Reading side-chain replacements in a minibinder against a SnoaL-like protein

The surface this binder covers belongs to a SnoaL-like domain-containing protein from Gammaproteobacteria. It combines a helical stretch of acidic and nonpolar side chains with neighboring strands and loops. All structures and effects on binding here are a prediction model's estimates, and none has been measured.

Target: MKKYPGRLFLGILIFGSGPALGAGEHAATDPGKGPISDYRELTANETTIQAVLDTYGRAMEQKSVEIMEQAIIPNDFSTVESGYPNWTWEDFRDNHLLLEMDAFTDISYSLQLISGELQDSLGFGVYRYTASGKMQGQAASISGLGTAILELTDAGWRIQHLHTSAPRQQLEGMSGEN

Starting binder: MVSVEEVEKLLKKFKKKVENDDDDVEEAFDELFSILFDAIANGNPDFKPLYYELLRVYSEYRKRKRR

Structure prediction before any mutation:
């Protein structure tokens, strides 16, 4: 019998309960924060931002650097994840993205916009991410919040920068009740 | 709670197992991955370089074993 510390976070818990738990009914009210709601209708600008975020998630799910390059600006891209930076696309691609694409199977990667705006050639989106996959057949998942900075290019809106805070484990393992 | 220094020692031992083609490389990987992924899922960025290094070493090991 094999023992894994932290096995408790896995299983099929990634989701739930399905829709009964339509997450918004169980979303904890965040004290001291402004209204953040996953249930409001997106504006036209926010729909455009959401489409860019969807392309980023699809690139992960399909393990495609080419699709990722349609979501970001390859010669002007950077990330910071919980204080850990990748200052160029090449560094992110080679030392982060490709390693995860190689390691996991069955990747699901959702980025759901919470709010955002586009003005002239610059924009931003605050989003919730949920990522899951399998490592050697064992399920793993992570979720949290992020902010994308977007720029308008000749090819459309693309991500210039992603910044994520530390993951919030409760978003993945919600019990359905408070 | 495991420290970064403890994980660094575990990663060094893992790398030696890979170099020697020990028969428990897969088991050692699973154990260390569970520790590092849990640390990442709890938001501790100090473990990120070790997490990606583990993935890199294991990726190269798998490629070598399939040649």

The 67-residue binder meets the target with its second and third helices. Each mutant is built on the baseline, meaning the best design so far, and compared with it. Replaced residues are always the binder's, and the residues they touch are the target's.

1. Lys48 to Gly and Tyr52 to Phe both alter helix 3. Lys48 forms a salt bridge with the target's Glu81 and rests on Tyr84, while Tyr52 lies against Tyr84, His96, Leu99 and Glu100 and hydrogen-bonds to His96. The mutant is a poorer predicted binder, with no reliable placement on the target. Glycine gives up the salt bridge and tends to loosen helices, which may matter more than the missing hydroxyl.

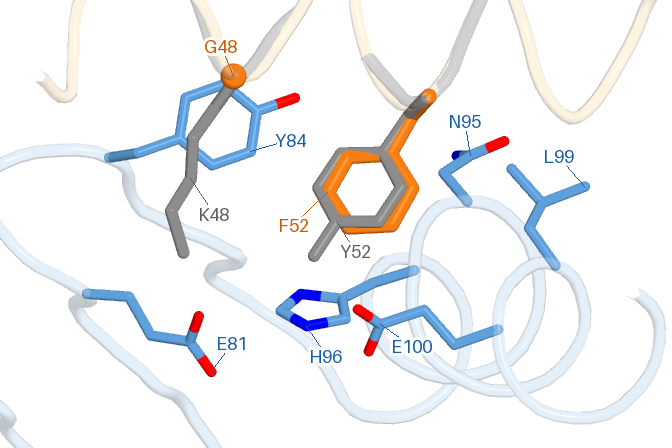
Lys48 to Gly and Tyr52 to Phe, laid onto the baseline's pose near Glu81, Tyr84 and His96, with old side chains gray, new ones orange and target residues blue. These views use one predicted model apiece and draw its polar contacts as dashes; only those that persist from model to model count as bonds in the text.

2. Next come Pro45 to Asn, Ser59 to Tyr and Arg62 to Lys. Pro45 touches the target's Ser82, Ser59 hydrogen-bonds to Asp102, and Arg62 engages both the charge and the backbone of Asp102. Predicted binding is about unchanged, so the baseline stays. Asn45 hydrogen-bonds to the Ser82 backbone, Tyr59 leans on Leu99 and Asp102, and Lys62 does what arginine did. The binder shifts and its Tyr52 leaves Leu99, so gains and losses may cancel.

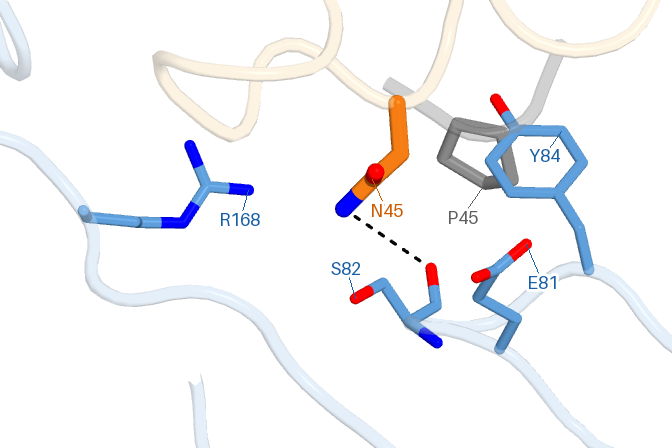
Pro45 to Asn beside the target's Glu81, Ser82 and Tyr84.

3. Asp30 to Val and Phe33 to Ile move the changes to helix 2. Asp30 touches the target's Tyr4, pairs with Lys2 and hydrogen-bonds to Gln136, and Phe33 covers Phe104 and Met135. The result is a poorer predicted binder whose position is uncertain. Valine cannot make aspartate's polar contacts, a plausible cause, though the two replacements are not separated.

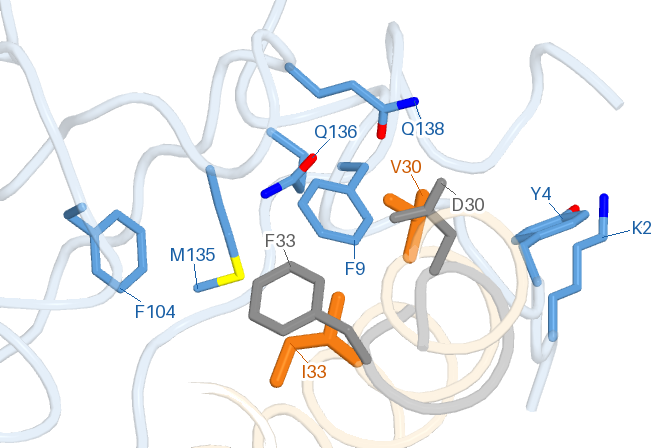
Asp30 to Val and Phe33 to Ile among the target's Lys2, Phe104, Met135 and Gln136.

4. This mutant combines Phe29 to Trp, Asp30 to Ser, Gly43 to Met and Ser59 to Glu. Phe29 sits on the target's Met135, and loop residue Gly43 grazes Ala166 and Pro167. Asp30 and Ser59 hold the polar contacts described above. It is a far poorer predicted binder, and no dependable complex emerges. Glu59 could repel Asp102, and Ser30 may be too short to reach Gln136, but any of the four could contribute.

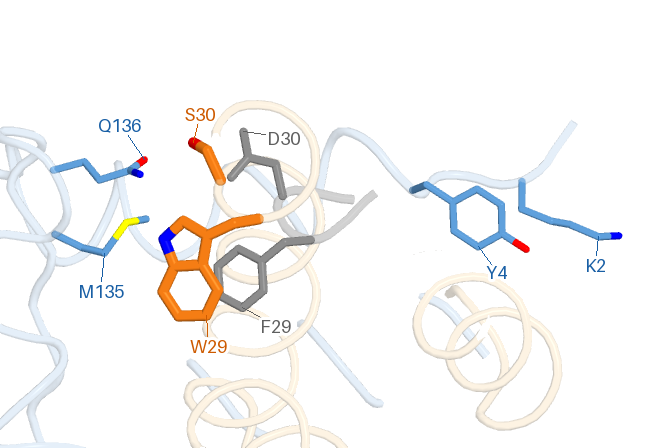
Phe29 to Trp and Asp30 to Ser near the target's Lys2, Met135 and Gln136.

5. Asp30 to Arg reverses the charge facing the target's Lys2, and Phe37 to Tyr adds a hydroxyl to a ring resting on Ala140. Together they give a better predicted binder, which becomes the baseline. Arg30 loses Lys2 and Tyr4 but lies along Gln136 and hydrogen-bonds to it, while Tyr37 keeps Ala140 and bonds to the Ser141 backbone. As the binder shifts, its Glu26 backbone bonds to Gln136 and its Tyr51 to Glu100. These new hydrogen bonds may outweigh the lost salt bridge.

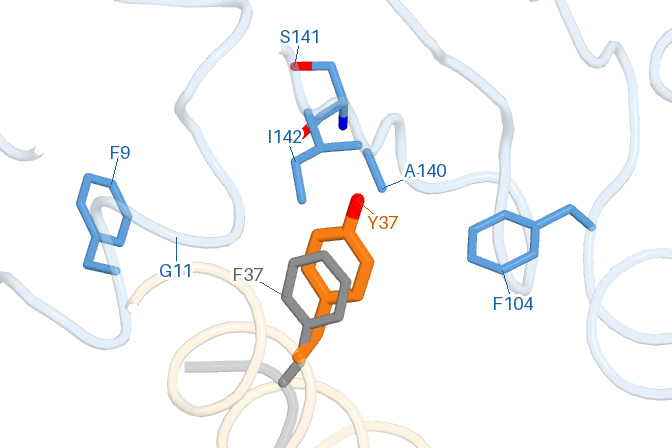
Phe37 to Tyr with the target's Ala140, Ser141 and Ile142.

6. Ser3 to Thr, Arg30 to Val and Tyr52 to Phe are tried together. Ser3 has no lasting target contact, Arg30 holds Gln136, and Tyr52 still bonds to His96. Out comes a much poorer predicted binder with no trustworthy pose. Valine at position 30 is again a suspect, being short, nonpolar and less suited to a helix than arginine.

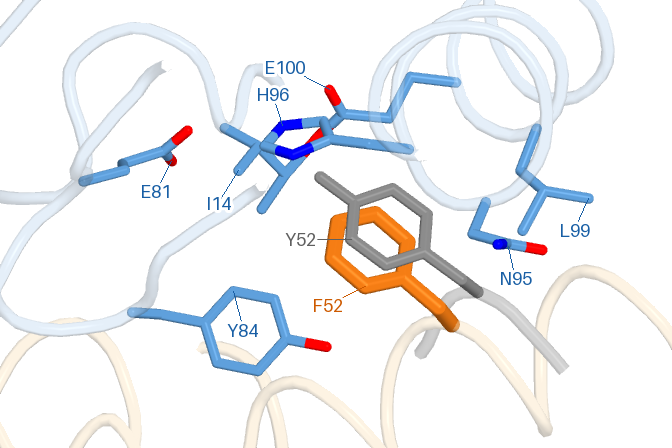
Tyr52 to Phe amid the target's Tyr84, His96, Leu99 and Glu100.

7. Phe33 to Ile and Tyr52 to Phe return, joined by Asn42 to Ala. Beforehand, Phe33 covers the target's Phe104 and Met135, Tyr52 bonds to His96, and Asn42 only brushes Ala166. This is a better predicted binder, and all three replacements carry forward. Phe52 keeps tyrosine's packing partners without the hydrogen bond, Ile33 grazes Ile14 and Met135, and Ala42 grazes Arg168. The pose moves, and the binder's Arg30 loses its bond to Gln136. These contacts do not explain the gain, but Ile33 and Phe52 are evidently tolerated here, which suggests their earlier companions did the harm.

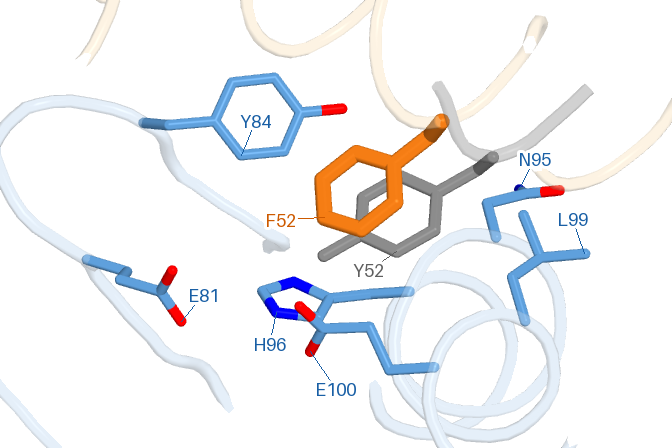
Tyr52 to Phe facing the target's Tyr84, Asn95, His96 and Leu99.

8. The replacements are Glu27 to Asp, Tyr37 to Arg, Lys48 to Phe and Arg62 to Lys. Glu27 makes no regular contact, Tyr37 by now lies along the target's loop from Gly11 to Ile14, Lys48 pairs with Glu81, and Arg62 holds Asp102. A better predicted binder results and takes over as the baseline. Phe48 nestles against Phe9 and Tyr84, Arg37 rests on Phe15, Lys62 preserves the Asp102 contacts, and Asp27 stays clear. In the adjusted pose, the binder's Arg30 regains its bond to Gln136. Aromatic packing may repay the lost Glu81 salt bridge, though no replacement is isolated.

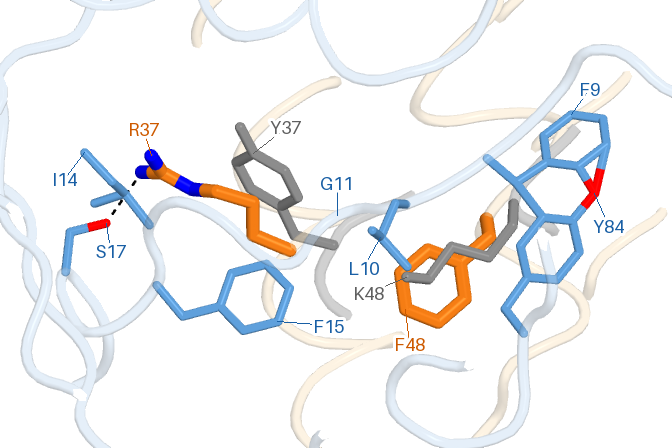
Tyr37 to Arg and Lys48 to Phe near the target's Phe9, Phe15 and Tyr84.

9. Phe48 to Tyr and Phe52 to Trp enlarge two rings. Phe48 touches the target's Phe9 and Tyr84, and Phe52 touches His96, Leu99 and Glu100. The pair makes a poorer predicted binder. Tyr48 trades Phe9 for a hydrogen bond to Glu81, and Trp52 adds Tyr84, but the binder shifts and its Leu55 loses Glu100. Tryptophan's bulk may be nudging helix 3 out of its preferred position.

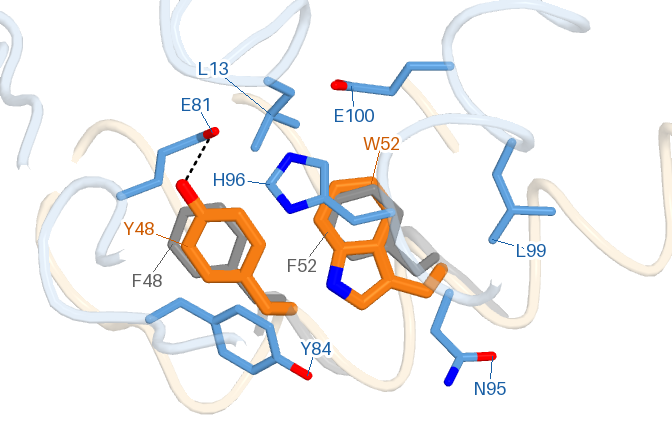
Phe48 to Tyr and Phe52 to Trp beside the target's Glu81, Tyr84 and His96.

10. Here Arg30 to Ile and Arg37 to Met accompany Asp46 to Glu and Phe52 to Gln. The arginines contact the target's Gln136 and Phe15 respectively, Asp46 has no consistent partner, and Phe52 sits by His96 and Leu99. The mutant is a far poorer predicted binder and cannot be placed with confidence. Losing the ring at 52 and the hydrogen-bonding side chain at 30 probably weakens both helices' contacts at once.

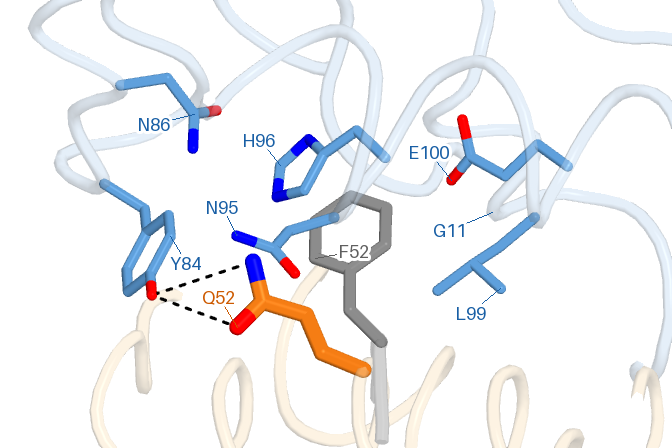
Phe52 to Gln near the target's Tyr84, His96, Leu99 and Glu100.

11. Arg37 to Gly removes the side chain on the target's Phe15, and Leu55 to Val shortens one that spans Leu99, Glu100 and Ala103. This leaves a much poorer predicted binder without a settled pose. Both replacements reduce packing surface and are less favorable in a helix, so either could be responsible.

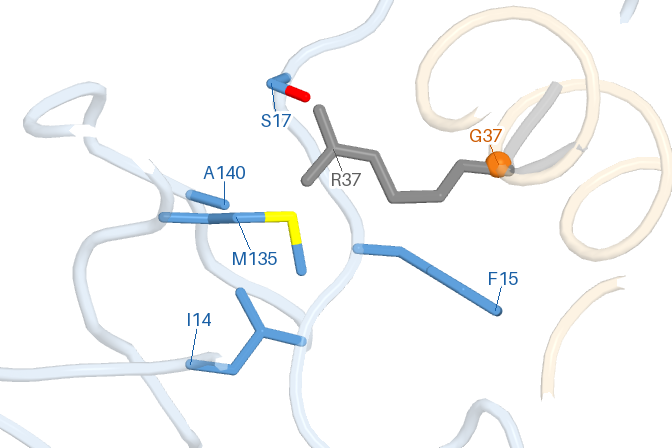
Arg37 to Gly, laid onto the baseline's pose near the target's Ile14 and Phe15.

12. Arg30 to Tyr, Asp38 to Leu and Phe52 to Met change residues that contact, in turn, the target's Gln136, its Leu171, and its patch around His96. The outcome is a far poorer predicted binder, with no credible docked structure. Methionine is nonpolar but lacks a flat face, and rigid tyrosine may not follow Gln136 as arginine does. The share due to Leu38 is unknown.

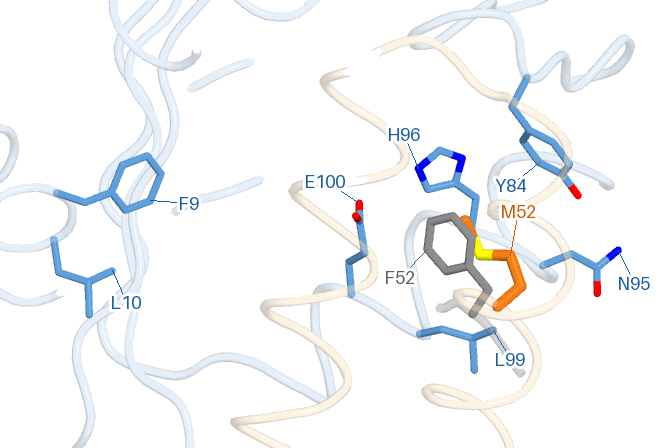
Phe52 to Met with the target's Tyr84, His96 and Leu99.

13. Pro49 to Glu and Leu55 to Ile both fall in helix 3. Pro49 rests on the target's Tyr84, and Leu55 on Leu99, Glu100 and Ala103. They yield a far poorer predicted binder. Glu49 hardly reaches Tyr84, Ile55 retains only Leu99, and in the shifted pose the binder's Lys62 loses its hold on Asp102. Like valine, isoleucine branches close to the backbone and may fit poorly here, while Glu49 brings negative charge toward an acidic surface.

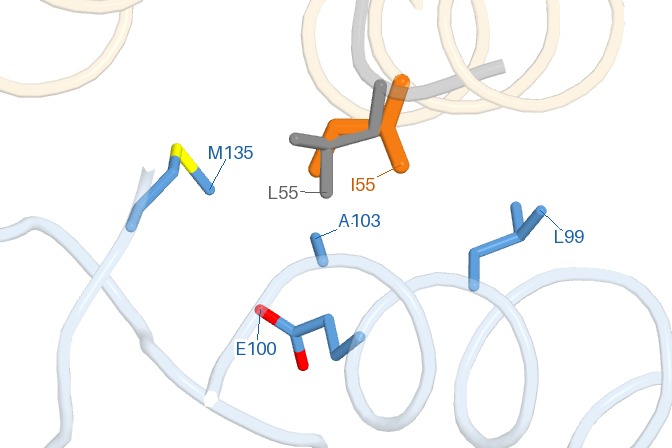
Leu55 to Ile against the target's Leu99, Glu100 and Ala103.

14. Ala41 to Val, Gly43 to Ala and Ser59 to His each add bulk. Ala41 shares a backbone hydrogen bond with the target's Gln169, Gly43 skims Arg168, and Ser59 bonds to Asp102. This mutant is a much poorer predicted binder, and its pose is unresolved. The turn after helix 2 may need glycine's flexibility, which would also fit mutant 4. Size alone at 59 seems a weaker explanation, since tyrosine was tolerated in mutant 2.

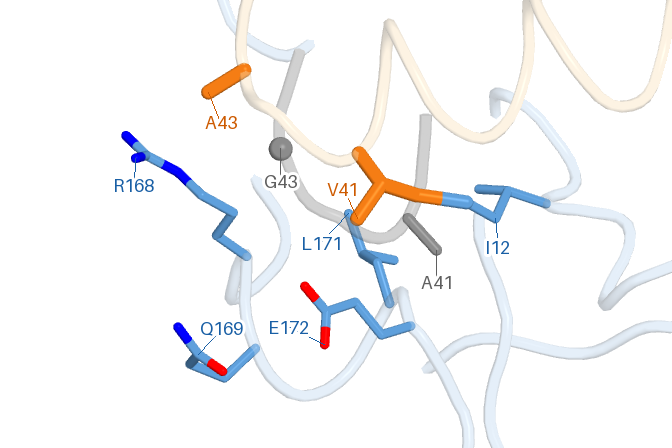
Ala41 to Val and Gly43 to Ala near the target's Arg168 and Gln169.

15. Ile33 to Tyr is paired with Phe48 to Tyr. Ile33 touches the target's Met135, and Phe48 lies against Phe9 and Tyr84. The combination is a better predicted binder and is kept. Tyr33 bridges Ile14 and Met135 and hydrogen-bonds to the Phe15 backbone. Tyr48 packs against Ile12, Glu81 and Tyr84 and bonds to Glu81. Each ring offers nonpolar contact plus a hydroxyl with a partner, which probably helps. It also points to Trp52 as the likelier problem in mutant 9.

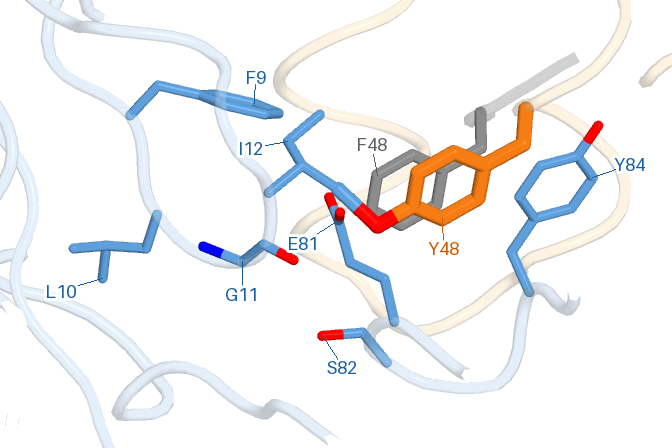
Phe48 to Tyr among the target's Ile12, Glu81 and Tyr84.

16. Tyr48 to His, Pro49 to His, Tyr51 to Ile and Arg56 to Leu rework helix 3. Tyr48 bonds to the target's Glu81, Pro49 rests on Tyr84, Tyr51 touches Ile14 and bonds to Glu100, and Arg56 lies on Leu99 and bonds to Asn95. A far poorer predicted binder follows, lacking any convincing placement. Isoleucine and leucine cannot supply those side-chain hydrogen bonds, and histidine may fall short of Glu81.

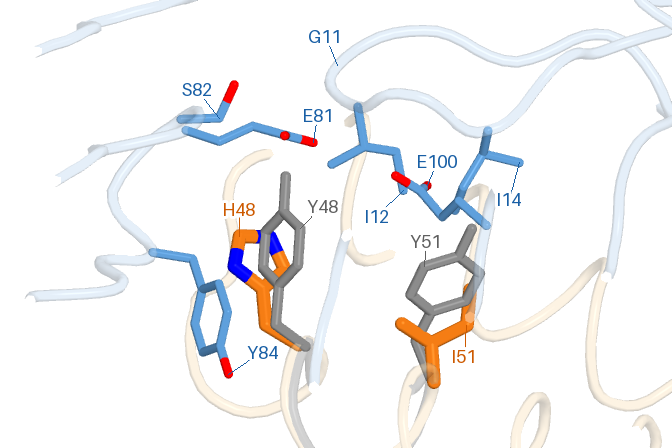
Tyr48 to His and Tyr51 to Ile, laid onto the baseline's pose near the target's Ile14, Glu81 and Glu100.

The best design overall is mutant 15, a far better predicted binder than the start, with a confidently modelled interface. It carries Asp27, Arg30, Tyr33, Arg37, Ala42, Tyr48, Phe52 and Lys62.

Final binder: MVSVEEVEKLLKKFKKKVENDDDDVEDAFRELYSILRDAIAAGNPDFYPLYFELLRVYSEYKKRKRR

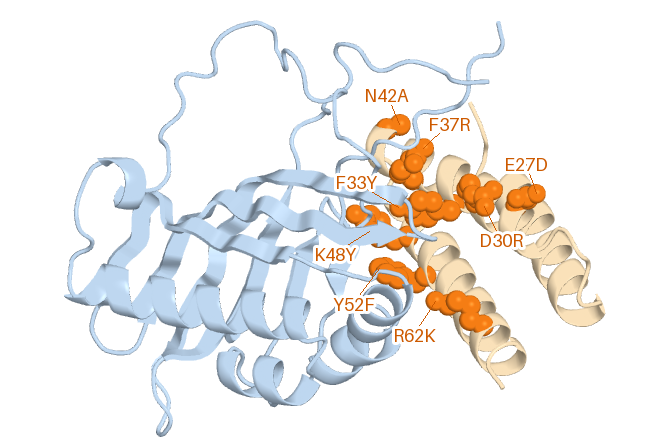
The final complex, with the target pale blue, the binder pale orange and side chains that differ from the start as orange spheres.

On helix 3, the predictions favor Phe52 and Leu55 against the target's helical patch around Leu99, and Tyr48 and Pro49 on its Tyr84. Polar contacts surround this core: the binder's Tyr48 bonds to Glu81, Tyr51 to Glu100, Arg56 to Asn95, and Ser59 to Asp102. Position 62 suits a positive side chain, either lysine or arginine, also facing Asp102.

On helix 2, they favor rings at 29 and 33 over the target's Met135, and a long hydrogen-bond donor such as Arg30 at Gln136, which the binder's Glu26 and Tyr58 also engage. Tyr33, Arg37 and Ile40 cover the target's nonpolar loop from Ile12 to Phe15.

The predictions disfavor valine or isoleucine at 30 and 55, tryptophan or a nonaromatic residue at 52, glycine at 37 or 48, added negative charge at 49 or 59, and replacing Gly43. Every mutant changes several residues, so these preferences are inferred from combinations.